# Reshaping an antibody against excinuclease ABC subunit C

An arginine on one of the target's helices offered a long side chain to pack against and a positive tip to pair with. Our target was excinuclease ABC subunit C from Bacteroidota, possibly just one domain of it, and our binder was an antibody Fv. Every structure and outcome here was predicted by computation, and none was measured.

The target: MEYVVYILFSEKLNKYYVGYTNDLSERIERHNTSRSKYTSRGIPWKLLKVYPCKDRSEAVQLEKVIKGKGARRYMEDKK

The starting antibody: VH: EVKLEESGGGLVQPGGSMKLSCVASGFTIDQEYMNWVRQSPEKGLDWVAEIDDEFFEYVTHYAESVKGRFTISRDDSKNSVYLQMNNLRPEDTGIYYCTPLSWSIAYWGQGTLVTVSA VL: DVVMTQTPLSLPVSLGDQASISCRSSQSLVSSFGINVLHWFLQKPGQSPKLLIYKASNRASGVPERFSGSGSGTDFTLKISRVEAEDLGVYFCSQVLYIPRTFGGGTKLEIK

Structure prediction before any mutation:
């Protein structure tokens, strides 16, 4: 099962979200149809970046790295 | 190997309470929406409840037939999901399964039998 | 709620026959990304359901090539090209796009 790390951005909240998943389309749909009080306020969540990973372990580690450095900074440093 | 082990079922009188547990192994539930689904001869497969992951603030959803009586919860550190069932009715009788029911993954345990009978 | 209707309710076959099972939903199961969010499960006698097909047409890991799923929108079909004894049981379709999650009533595949 292949995993990705992804970065979303909400213009309404001016916030990044970093997550990992084996089904990116499902996760994006959930973000943009969320009925939770806080995440629904950020709709629409825009996909900015996807980083393929070979397995869940790599995805978990990369997610931690990106969260620790900051999503904007991480994306700028990579390109 | 992926496993889901449901437990806590048994015989209970109408109006009684029961708590079901589910322990996952071989995968972690921390980014899964976890569900309870029940099965009976009369109703077939019948979705009961769902709990979202931490990002979605553990928001819960319930079938109309169980709202106000059942509470789903999770403990990601124990890789576990629970279902507290109160004010049980005979129509709640069935085999209860714990399952992620995602768009690309659906693992099912063996289920735990709940019998609500006078 | 999305109503899932399966036909037939019972499907008697001989081993080696082709089998075809229909599932119809009361509303479209197409996601905002154009994905048909419909699953097929098999429940063998005395066992729990197991995923056969996800997203209408994708075989789950370990599922033989004789199983295929097709369809879109509201109309979906599961086909078994050559039925084997291990294929006997009850087949369910399910939608997991909308809450509440809903299931078809099942199709019992049995030897005539």
């Amino acid at each position: 099962m292949e995993y990705v790390v992804y970065i979303l951005f909400s213009e309404k909240l001016n916030k990044y979200y970093v997550g990992y998943t084996n089904d990116l389309s499902e996760r994006i749909e959930r973000h943009n149809t969320s009925r939770s009080k806080y995440t629904s306020r950020g709709i629409p969540w825009k996909l900015l970046k996807v980083y393929p990973c070979k397995d869940r372990s790599e995805a978990v580690q990369l997610e931690k790295v990106i969260k620790g450095k900051g999503a904007r900074r991480y994306m700028e440093d990579k390109k | 190997e992926v496993k889901l082990e449901e437990s806590g079922g048994g015989l209970v009188q109408p109006g009684g309470s029961m708590k079901l547990s589910c322990v996952a192994s071989g995968f972690t539930i921390d980014q899964e929406y976890m569900n309870w689904v029940r099965q009976s001869p009369e109703k077939g497969l019948d979705w009961v409840a769902e709990i979202d992951d931490e990002f979605f603030e553990y928001v819960t959803h319930y079938a109309e037939s169980v709202k106000g009586r059942f509470t789903i919860s999770r403990d990601d550190s124990k890789n576990s999901v629970y279902l507290q069932m109160n004010n049980l009715r005979p129509e709640d009788t069935g085999i209860y399964y714990c399952t992620p029911l995602s768009w690309s993954i659906a693992y099912w345990g063996q289920g735990t039998l709940v019998t609500v009978s006078a | 709620d999305v109503v899932m209707t399966q036909t037939p309710l019972s499907l008697p076959v001989s081993l080696g026959d082709q089998a075809s099972i229909s599932c119809r939903s009361s509303q479209s199961l197409v996601s905002s990304f154009g994905i048909n969010v419909l699953h097929w499960f098999l429940q063998k006698p005395g066992q729990s359901p197991k995923l056969l097909i996800y997203k209408a047409s994708n075989r789950a890991s370990g599922v033989p090539e004789r199983f295929s799923g097709s369809g879109s929108g509201t109309d979906f079909t599961l086909k078994i090209s050559r039925v084997e004894a291990e294929d006997l049981g009850v087949y369910f379709c399910s939608q997991v796009l909308y809450i509440p999650r809903t299931f078809g009533g099942g199709t019992k595949l049995e030897i005539k």

Residues are numbered sequentially along each chain. At the outset, heavy-chain Asp52 paired with that arginine, target Arg30, while heavy-chain Tyr33 and Phe56 lay against it.

## Heavy-chain Tyr33Thr, Asp53Tyr and Ile105Thr

The interface after these changes was plausibly as stable as before. Thr33 gave up target Glu26 but hydrogen-bonded to Arg30. Tyr53 traded a salt bridge with target Arg27 for a hydrogen bond and packing, and Thr105 met target Met1. We kept the starting design.

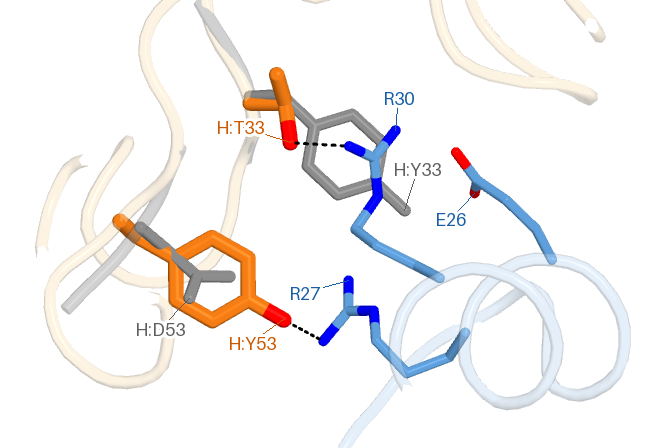
Heavy-chain Tyr33Thr and Asp53Tyr by target Glu26, Arg27 and Arg30, with old side chains gray, new ones orange and the target blue. These views use one predicted model apiece and draw its polar contacts as dashes; the text goes by what most predictions agree on, which may be fewer bonds.

## Heavy-chain Asp30Ser and Asp52Lys, light-chain Arg101Glu

This mutant was a predicted loss for binding and could not be placed reliably. It removed the acids that had paired with target Arg56 and Arg30. A lysine facing Arg30 might have been repelled, though no change was tested alone.

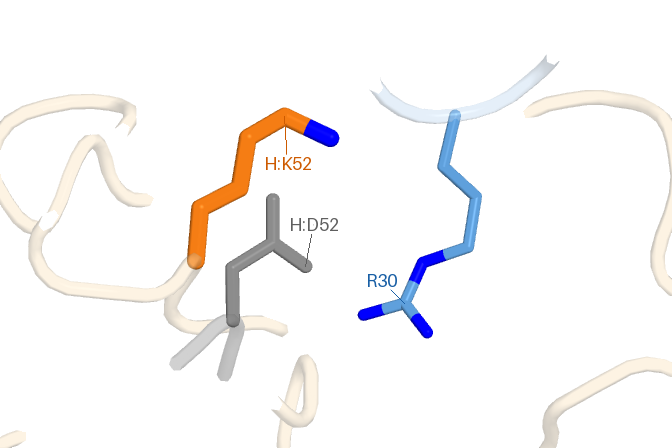
Heavy-chain Asp52Lys by target Arg30.

## Heavy-chain Tyr33Asn, Asp53Leu and Glu57Trp

These changes likely made the binder neither tighter nor looser than the running best. Asn33 only grazed target Arg30, and Leu53 let go of Arg27. Trp57 settled against target Tyr38 and Thr39, perhaps compensating. We carried nothing forward.

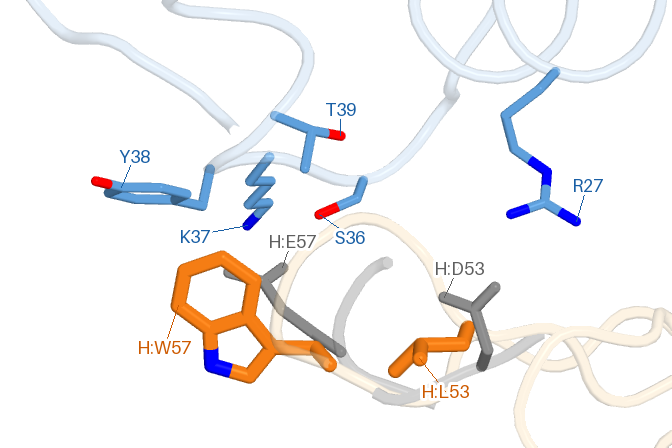
Heavy-chain Glu57Trp and Asp53Leu by target Arg27, Tyr38 and Thr39.

## Heavy-chain Glu57Leu, light-chain Phe33Leu

Here we computed essentially unaltered binding. Heavy-chain Leu57 gained packing on target Tyr38, while light-chain Leu33, smaller than the ring it replaced, kept target Ser25 but lost Ile28. The running best stood.

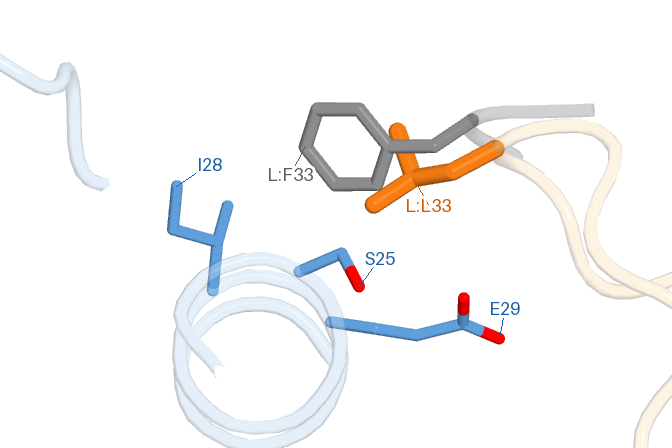
Light-chain Phe33Leu by target Ser25, Ile28 and Glu29.

## Heavy-chain Ile105Leu, light-chain Ile35Leu

This mutant was predicted to be inconsequential. Heavy-chain Leu105 rested on target Met1, where isoleucine had brushed Asn22, and light-chain position 35 still only skimmed target Ser25. Neither conservative swap was kept.

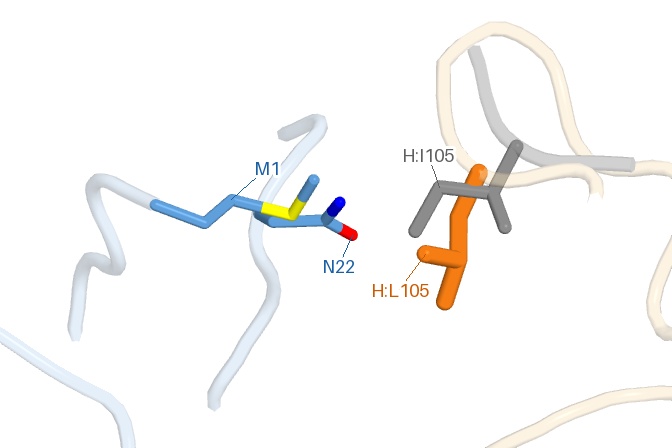
Heavy-chain Ile105Leu by target Met1 and Asn22.

## Heavy-chain Asp30Val, light-chain Ile99Ser

The computed verdict was improved binding, and this became the running best. Valine gave up a hydrogen bond to target Tyr20 and a salt bridge with Arg56, while light-chain position 99 had no lasting contact before or after. Those local contacts did not explain the gain. Elsewhere, heavy-chain Gln31 and Asp53 newly engaged target Arg30, which may have helped.

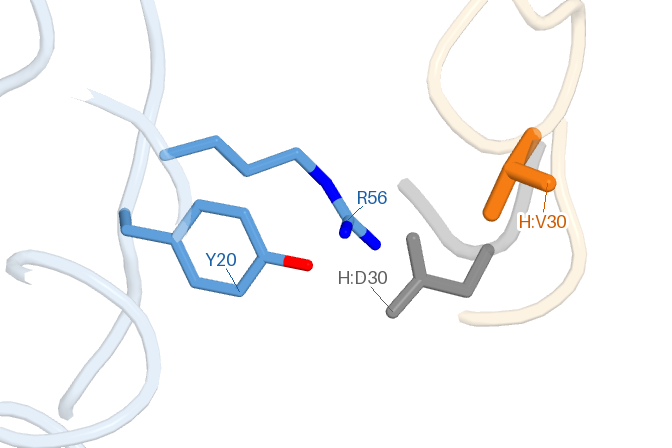
Heavy-chain Asp30Val by target Tyr20 and Arg56.

## Heavy-chain Phe56Tyr and Ser102Thr, light-chain Ser32Ala

The interface was plausibly less stable, and no dependable pose emerged. Heavy-chain Phe56 had nestled against target Arg30, His31, Ser34 and Thr39, where an added hydroxyl might not fit. Light-chain Ala32 also lacked the hydroxyl that had bonded to target Glu29. Heavy-chain Ser102 had been marginal.

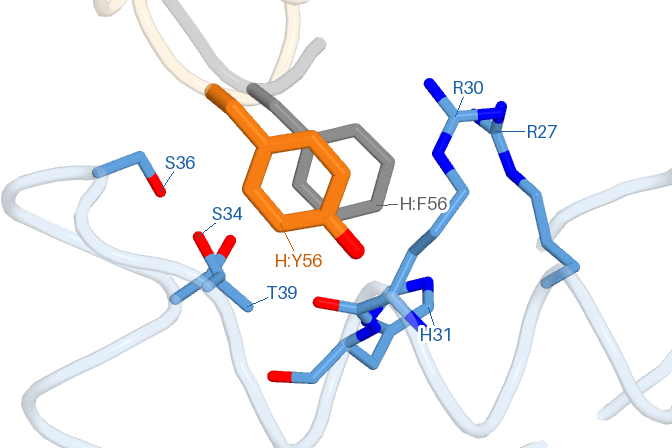
Heavy-chain Phe56Tyr, laid onto the earlier pose, by target Arg30, His31, Ser34 and Thr39.

## Heavy-chain Gln31Arg and Tyr33Val

This pair was a predicted gain for binding, and we kept both. Like glutamine, Arg31 lay on target Tyr20, but it also formed a salt bridge with Glu63, despite coming near the positive Arg27. Val33 packed against target Arg30, which tyrosine had by then only brushed. Either could have contributed.

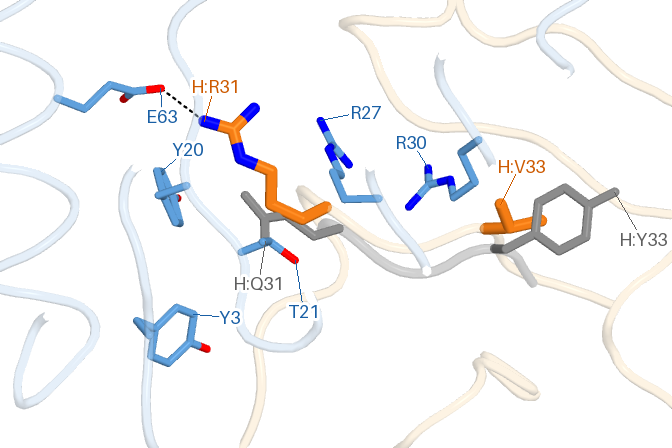
Heavy-chain Gln31Arg and Tyr33Val by target Tyr20, Arg27, Arg30 and Glu63.

## Heavy-chain Asp53Tyr, Phe56Asp and Ser102Ala

These changes likely made a tighter binder, and all were carried forward. Tyr53 exchanged salt bridges with target Arg27 and Arg30 for hydrogen bonds to Tyr17 and, through its backbone, Arg27. Asp56 left phenylalanine's patch to bond with target Tyr17 and pair with Lys67. Ala102 stayed peripheral, and heavy-chain Glu50 picked up target Arg30. Asp53Tyr had earlier been part of a neutral mutant, so its value may have depended on its neighbors.

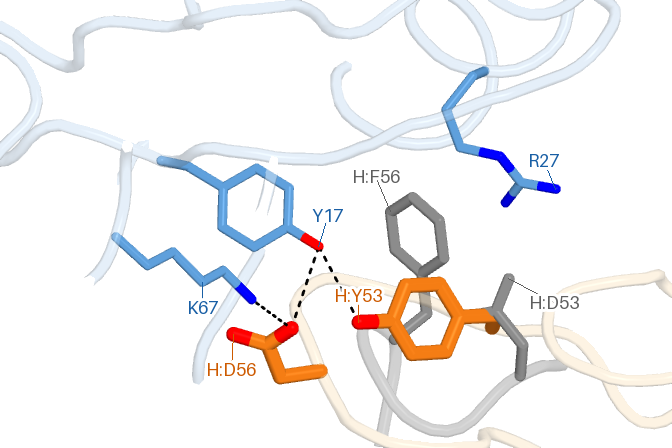
Heavy-chain Phe56Asp and Asp53Tyr by target Tyr17, Arg27 and Lys67, with the old binder laid onto the new pose.

## Heavy-chain Phe55Tyr and Ala102Asn

We computed weaker binding for this mutant. Phe55 had sat among target Tyr17, His31, Thr39 and Trp45, whereas tyrosine touched just Tyr17 and Tyr38. Heavy-chain Asp56 also lost target Tyr17. The hydroxyl may have suited that largely aromatic pocket poorly, and Asn102's packing on target Glu26 did not rescue the mutant.

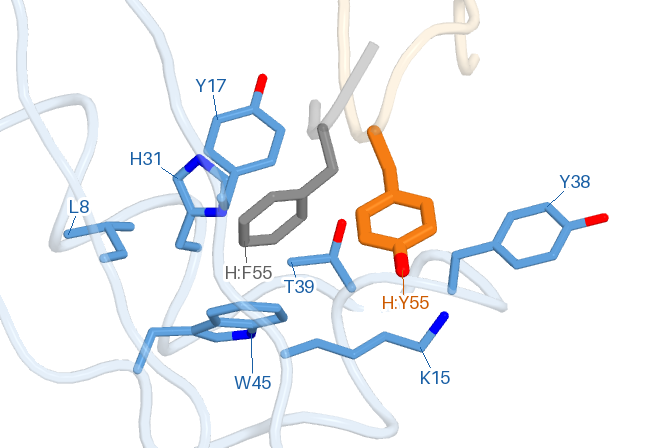
Heavy-chain Phe55Tyr by target Tyr17, His31, Tyr38, Thr39 and Trp45.

## Heavy-chain Phe55Pro and Ser104Tyr

This mutant was predicted to be strongly detrimental. The pose shifted, and proline kept only target Tyr17 from the pocket. Tyr104 spread over target Met1, Asn22 and Asp23, bonding to Asn22 where serine had bonded to Asp23. An emptied pocket and added bulk were both plausible causes.

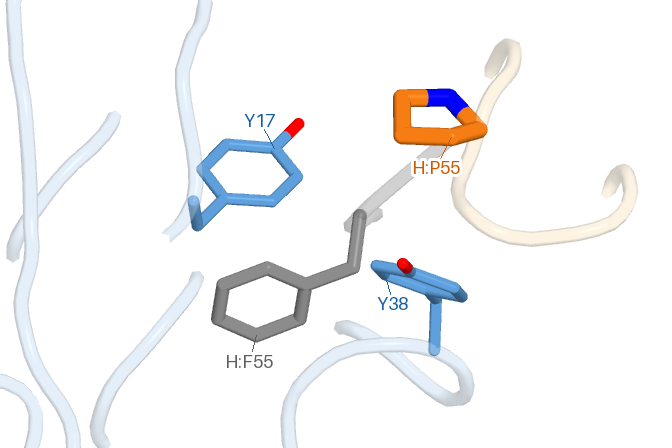
Heavy-chain Phe55Pro by target Tyr17 and Tyr38, with the old binder laid onto the new pose.

## Heavy-chain Asp52Gln, light-chain Ser32Asn

The computed verdict was sharply reduced binding. Heavy-chain Asp52 had bridged target Arg27 and Arg30, but neutral glutamine merely bonded to and packed on Arg30. Light-chain Asn32 kept its backbone bond to target Glu29 and lost the side-chain bond. Along with the Asp52Lys mutant, this suggested that the arginines favored an acid here.

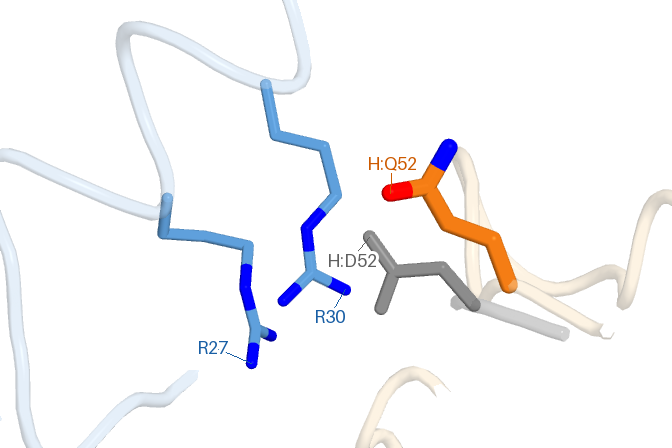
Heavy-chain Asp52Gln by target Arg27 and Arg30.

## Heavy-chain Tyr53Asn, Phe55Tyr and Ser104Asn

The interface was plausibly far less stable. Asn53 lost target Tyr17 and hardly reached Arg27. Tyr55 again left the pocket, this time bonding to target Tyr17, Tyr20 and Glu63, while Asn104 moved its bond from target Asp23 to Asn22's backbone. New hydrogen bonds apparently could not replace the old fit.

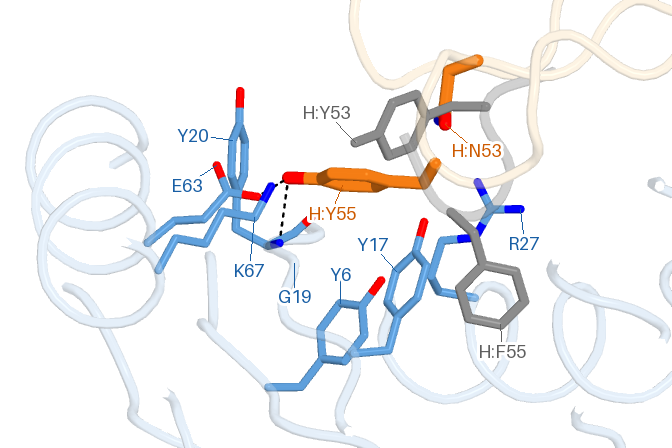
Heavy-chain Phe55Tyr and Tyr53Asn by target Tyr17, Tyr20, Arg27 and Glu63.

## Heavy-chain Tyr53Thr, light-chain Lys55Ser

This pair was a large predicted loss, with no trustworthy pose. Threonine was probably too short to reach target Tyr17 as tyrosine had, and serine removed the charge that had paired with target Asp23. We could not separate the effects.

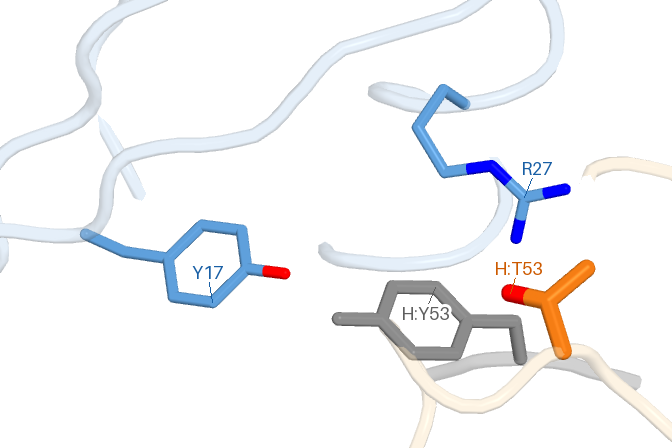
Heavy-chain Tyr53Thr, laid onto the earlier pose, by target Tyr17 and Arg27.

## Heavy-chain Tyr53Asp, light-chain Arg101Met

These changes likely made a much looser binder. Methionine removed a positive charge near target Arg30, but the pose moved and heavy-chain Asp53 lost target Tyr17 and Arg27. Aspartate had served in earlier designs, so the reshaped loop had perhaps come to rely on tyrosine.

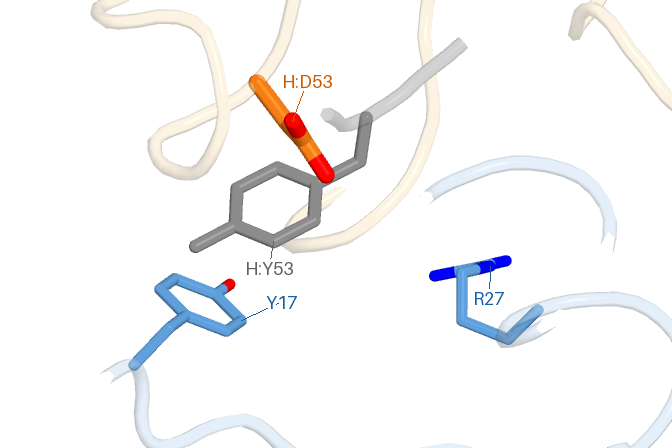
Heavy-chain Tyr53Asp by target Tyr17 and Arg27.

## Heavy-chain Arg31Glu and Glu50Ser

We computed much weaker binding. Glu31 still lay on target Tyr20 but could not pair with Glu63, and Ser50 abandoned target Arg30. Heavy-chain Asp52 also lost target Arg27. Broken charge pairing was the likely cause.

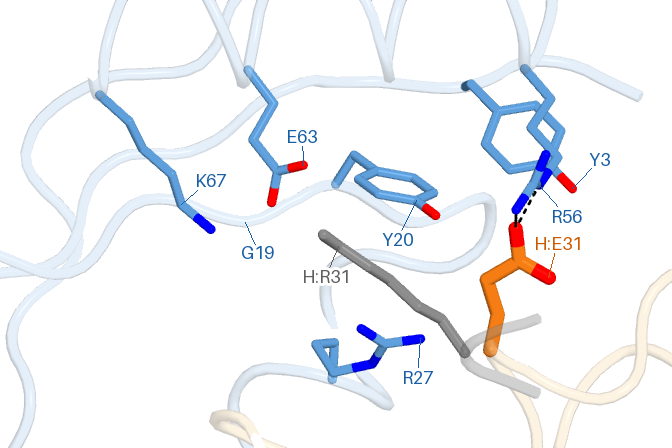
Heavy-chain Arg31Glu by target Tyr20, Arg27 and Glu63.

## Heavy-chain Arg31Met and Tyr107Ile, light-chain Arg101Gln

This mutant was predicted to be highly detrimental. Heavy-chain Met31 preserved packing on target Tyr20 without the bridge to Glu63, suggesting that packing alone was insufficient. Heavy-chain Ile107 lost a faint touch on target Met1, and light-chain Gln101 withdrew a like charge from near target Arg30. Heavy-chain Asp56 also slipped off target Tyr17.

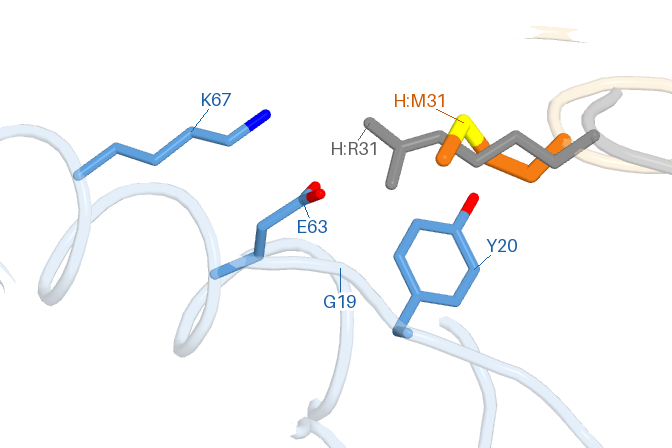
Heavy-chain Arg31Met by target Tyr20, Glu63 and Lys67.

## Heavy-chain Thr28Asp and Glu32Lys

The computed verdict was improved binding, and we kept both changes. Asp28 retained threonine's packing on target Arg56 and added a salt bridge, plausibly the source of the gain. Lys32 surrendered a hydrogen bond to target Asn22 and made only glancing contacts, while light-chain Lys55 lost target Asp23.

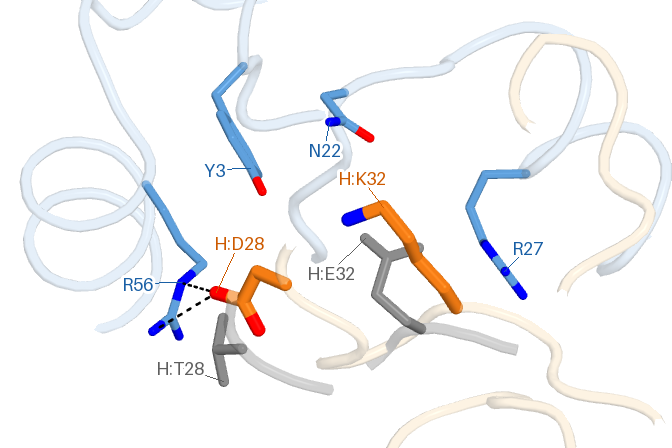
Heavy-chain Glu32Lys and Thr28Asp by target Tyr3, Asn22, Arg27 and Arg56.

## What this target wants

That last mutant was the overall best, predicted to bind far better than the start, with moderate confidence in its interface. It carried heavy-chain Thr28Asp, Asp30Val, Gln31Arg, Glu32Lys, Tyr33Val, Asp53Tyr, Phe56Asp and Ser102Ala, plus light-chain Ile99Ser.

Its sequence: VH: EVKLEESGGGLVQPGGSMKLSCVASGFDIVRKVMNWVRQSPEKGLDWVAEIDYEFDEYVTHYAESVKGRFTISRDDSKNSVYLQMNNLRPEDTGIYYCTPLAWSIAYWGQGTLVTVSA VL: DVVMTQTPLSLPVSLGDQASISCRSSQSLVSSFGINVLHWFLQKPGQSPKLLIYKASNRASGVPERFSGSGSGTDFTLKISRVEAEDLGVYFCSQVLYSPRTFGGGTKLEIK

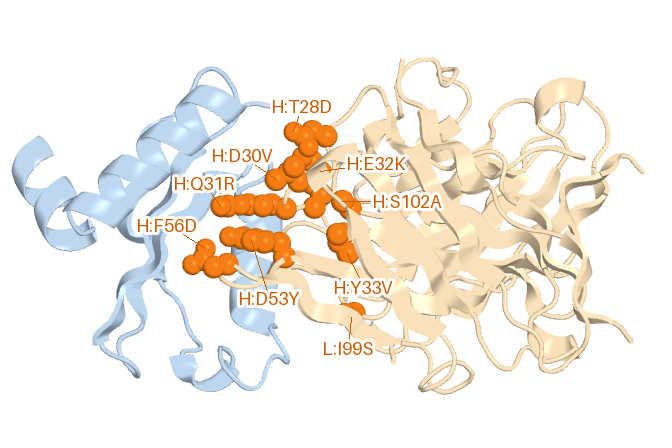
The final complex, with the target pale blue, the binder pale orange and changed side chains as orange spheres.

Because changes came in groups, each preference is an inference. The predictions favored matched charges: heavy-chain acids at 50 and 52 for target Arg30 and Arg27, at 28 for Arg56 and at 56 for Lys67, with arginine at 31 reaching over target Tyr20 to Glu63.

They also favored heavy-chain Phe55 in the pocket of target Tyr17, His31, Thr39 and Trp45 and, alongside Asp56, a tyrosine at 53. Small hydroxyl side chains suited heavy-chain 104 and light-chain 32, facing target Asp23 and Glu29. Heavy-chain Trp103 packed on target Ser25, Glu26 and Glu29 in the first and final designs but was never varied, while heavy-chain 33, 57 and 105 seemed tolerant.

In the heavy chain, the predictions argued against removing the charge at 52 or the arginine at 31, shortening 53 once the loop had been reshaped, enlarging 104, or replacing Phe55, even with tyrosine.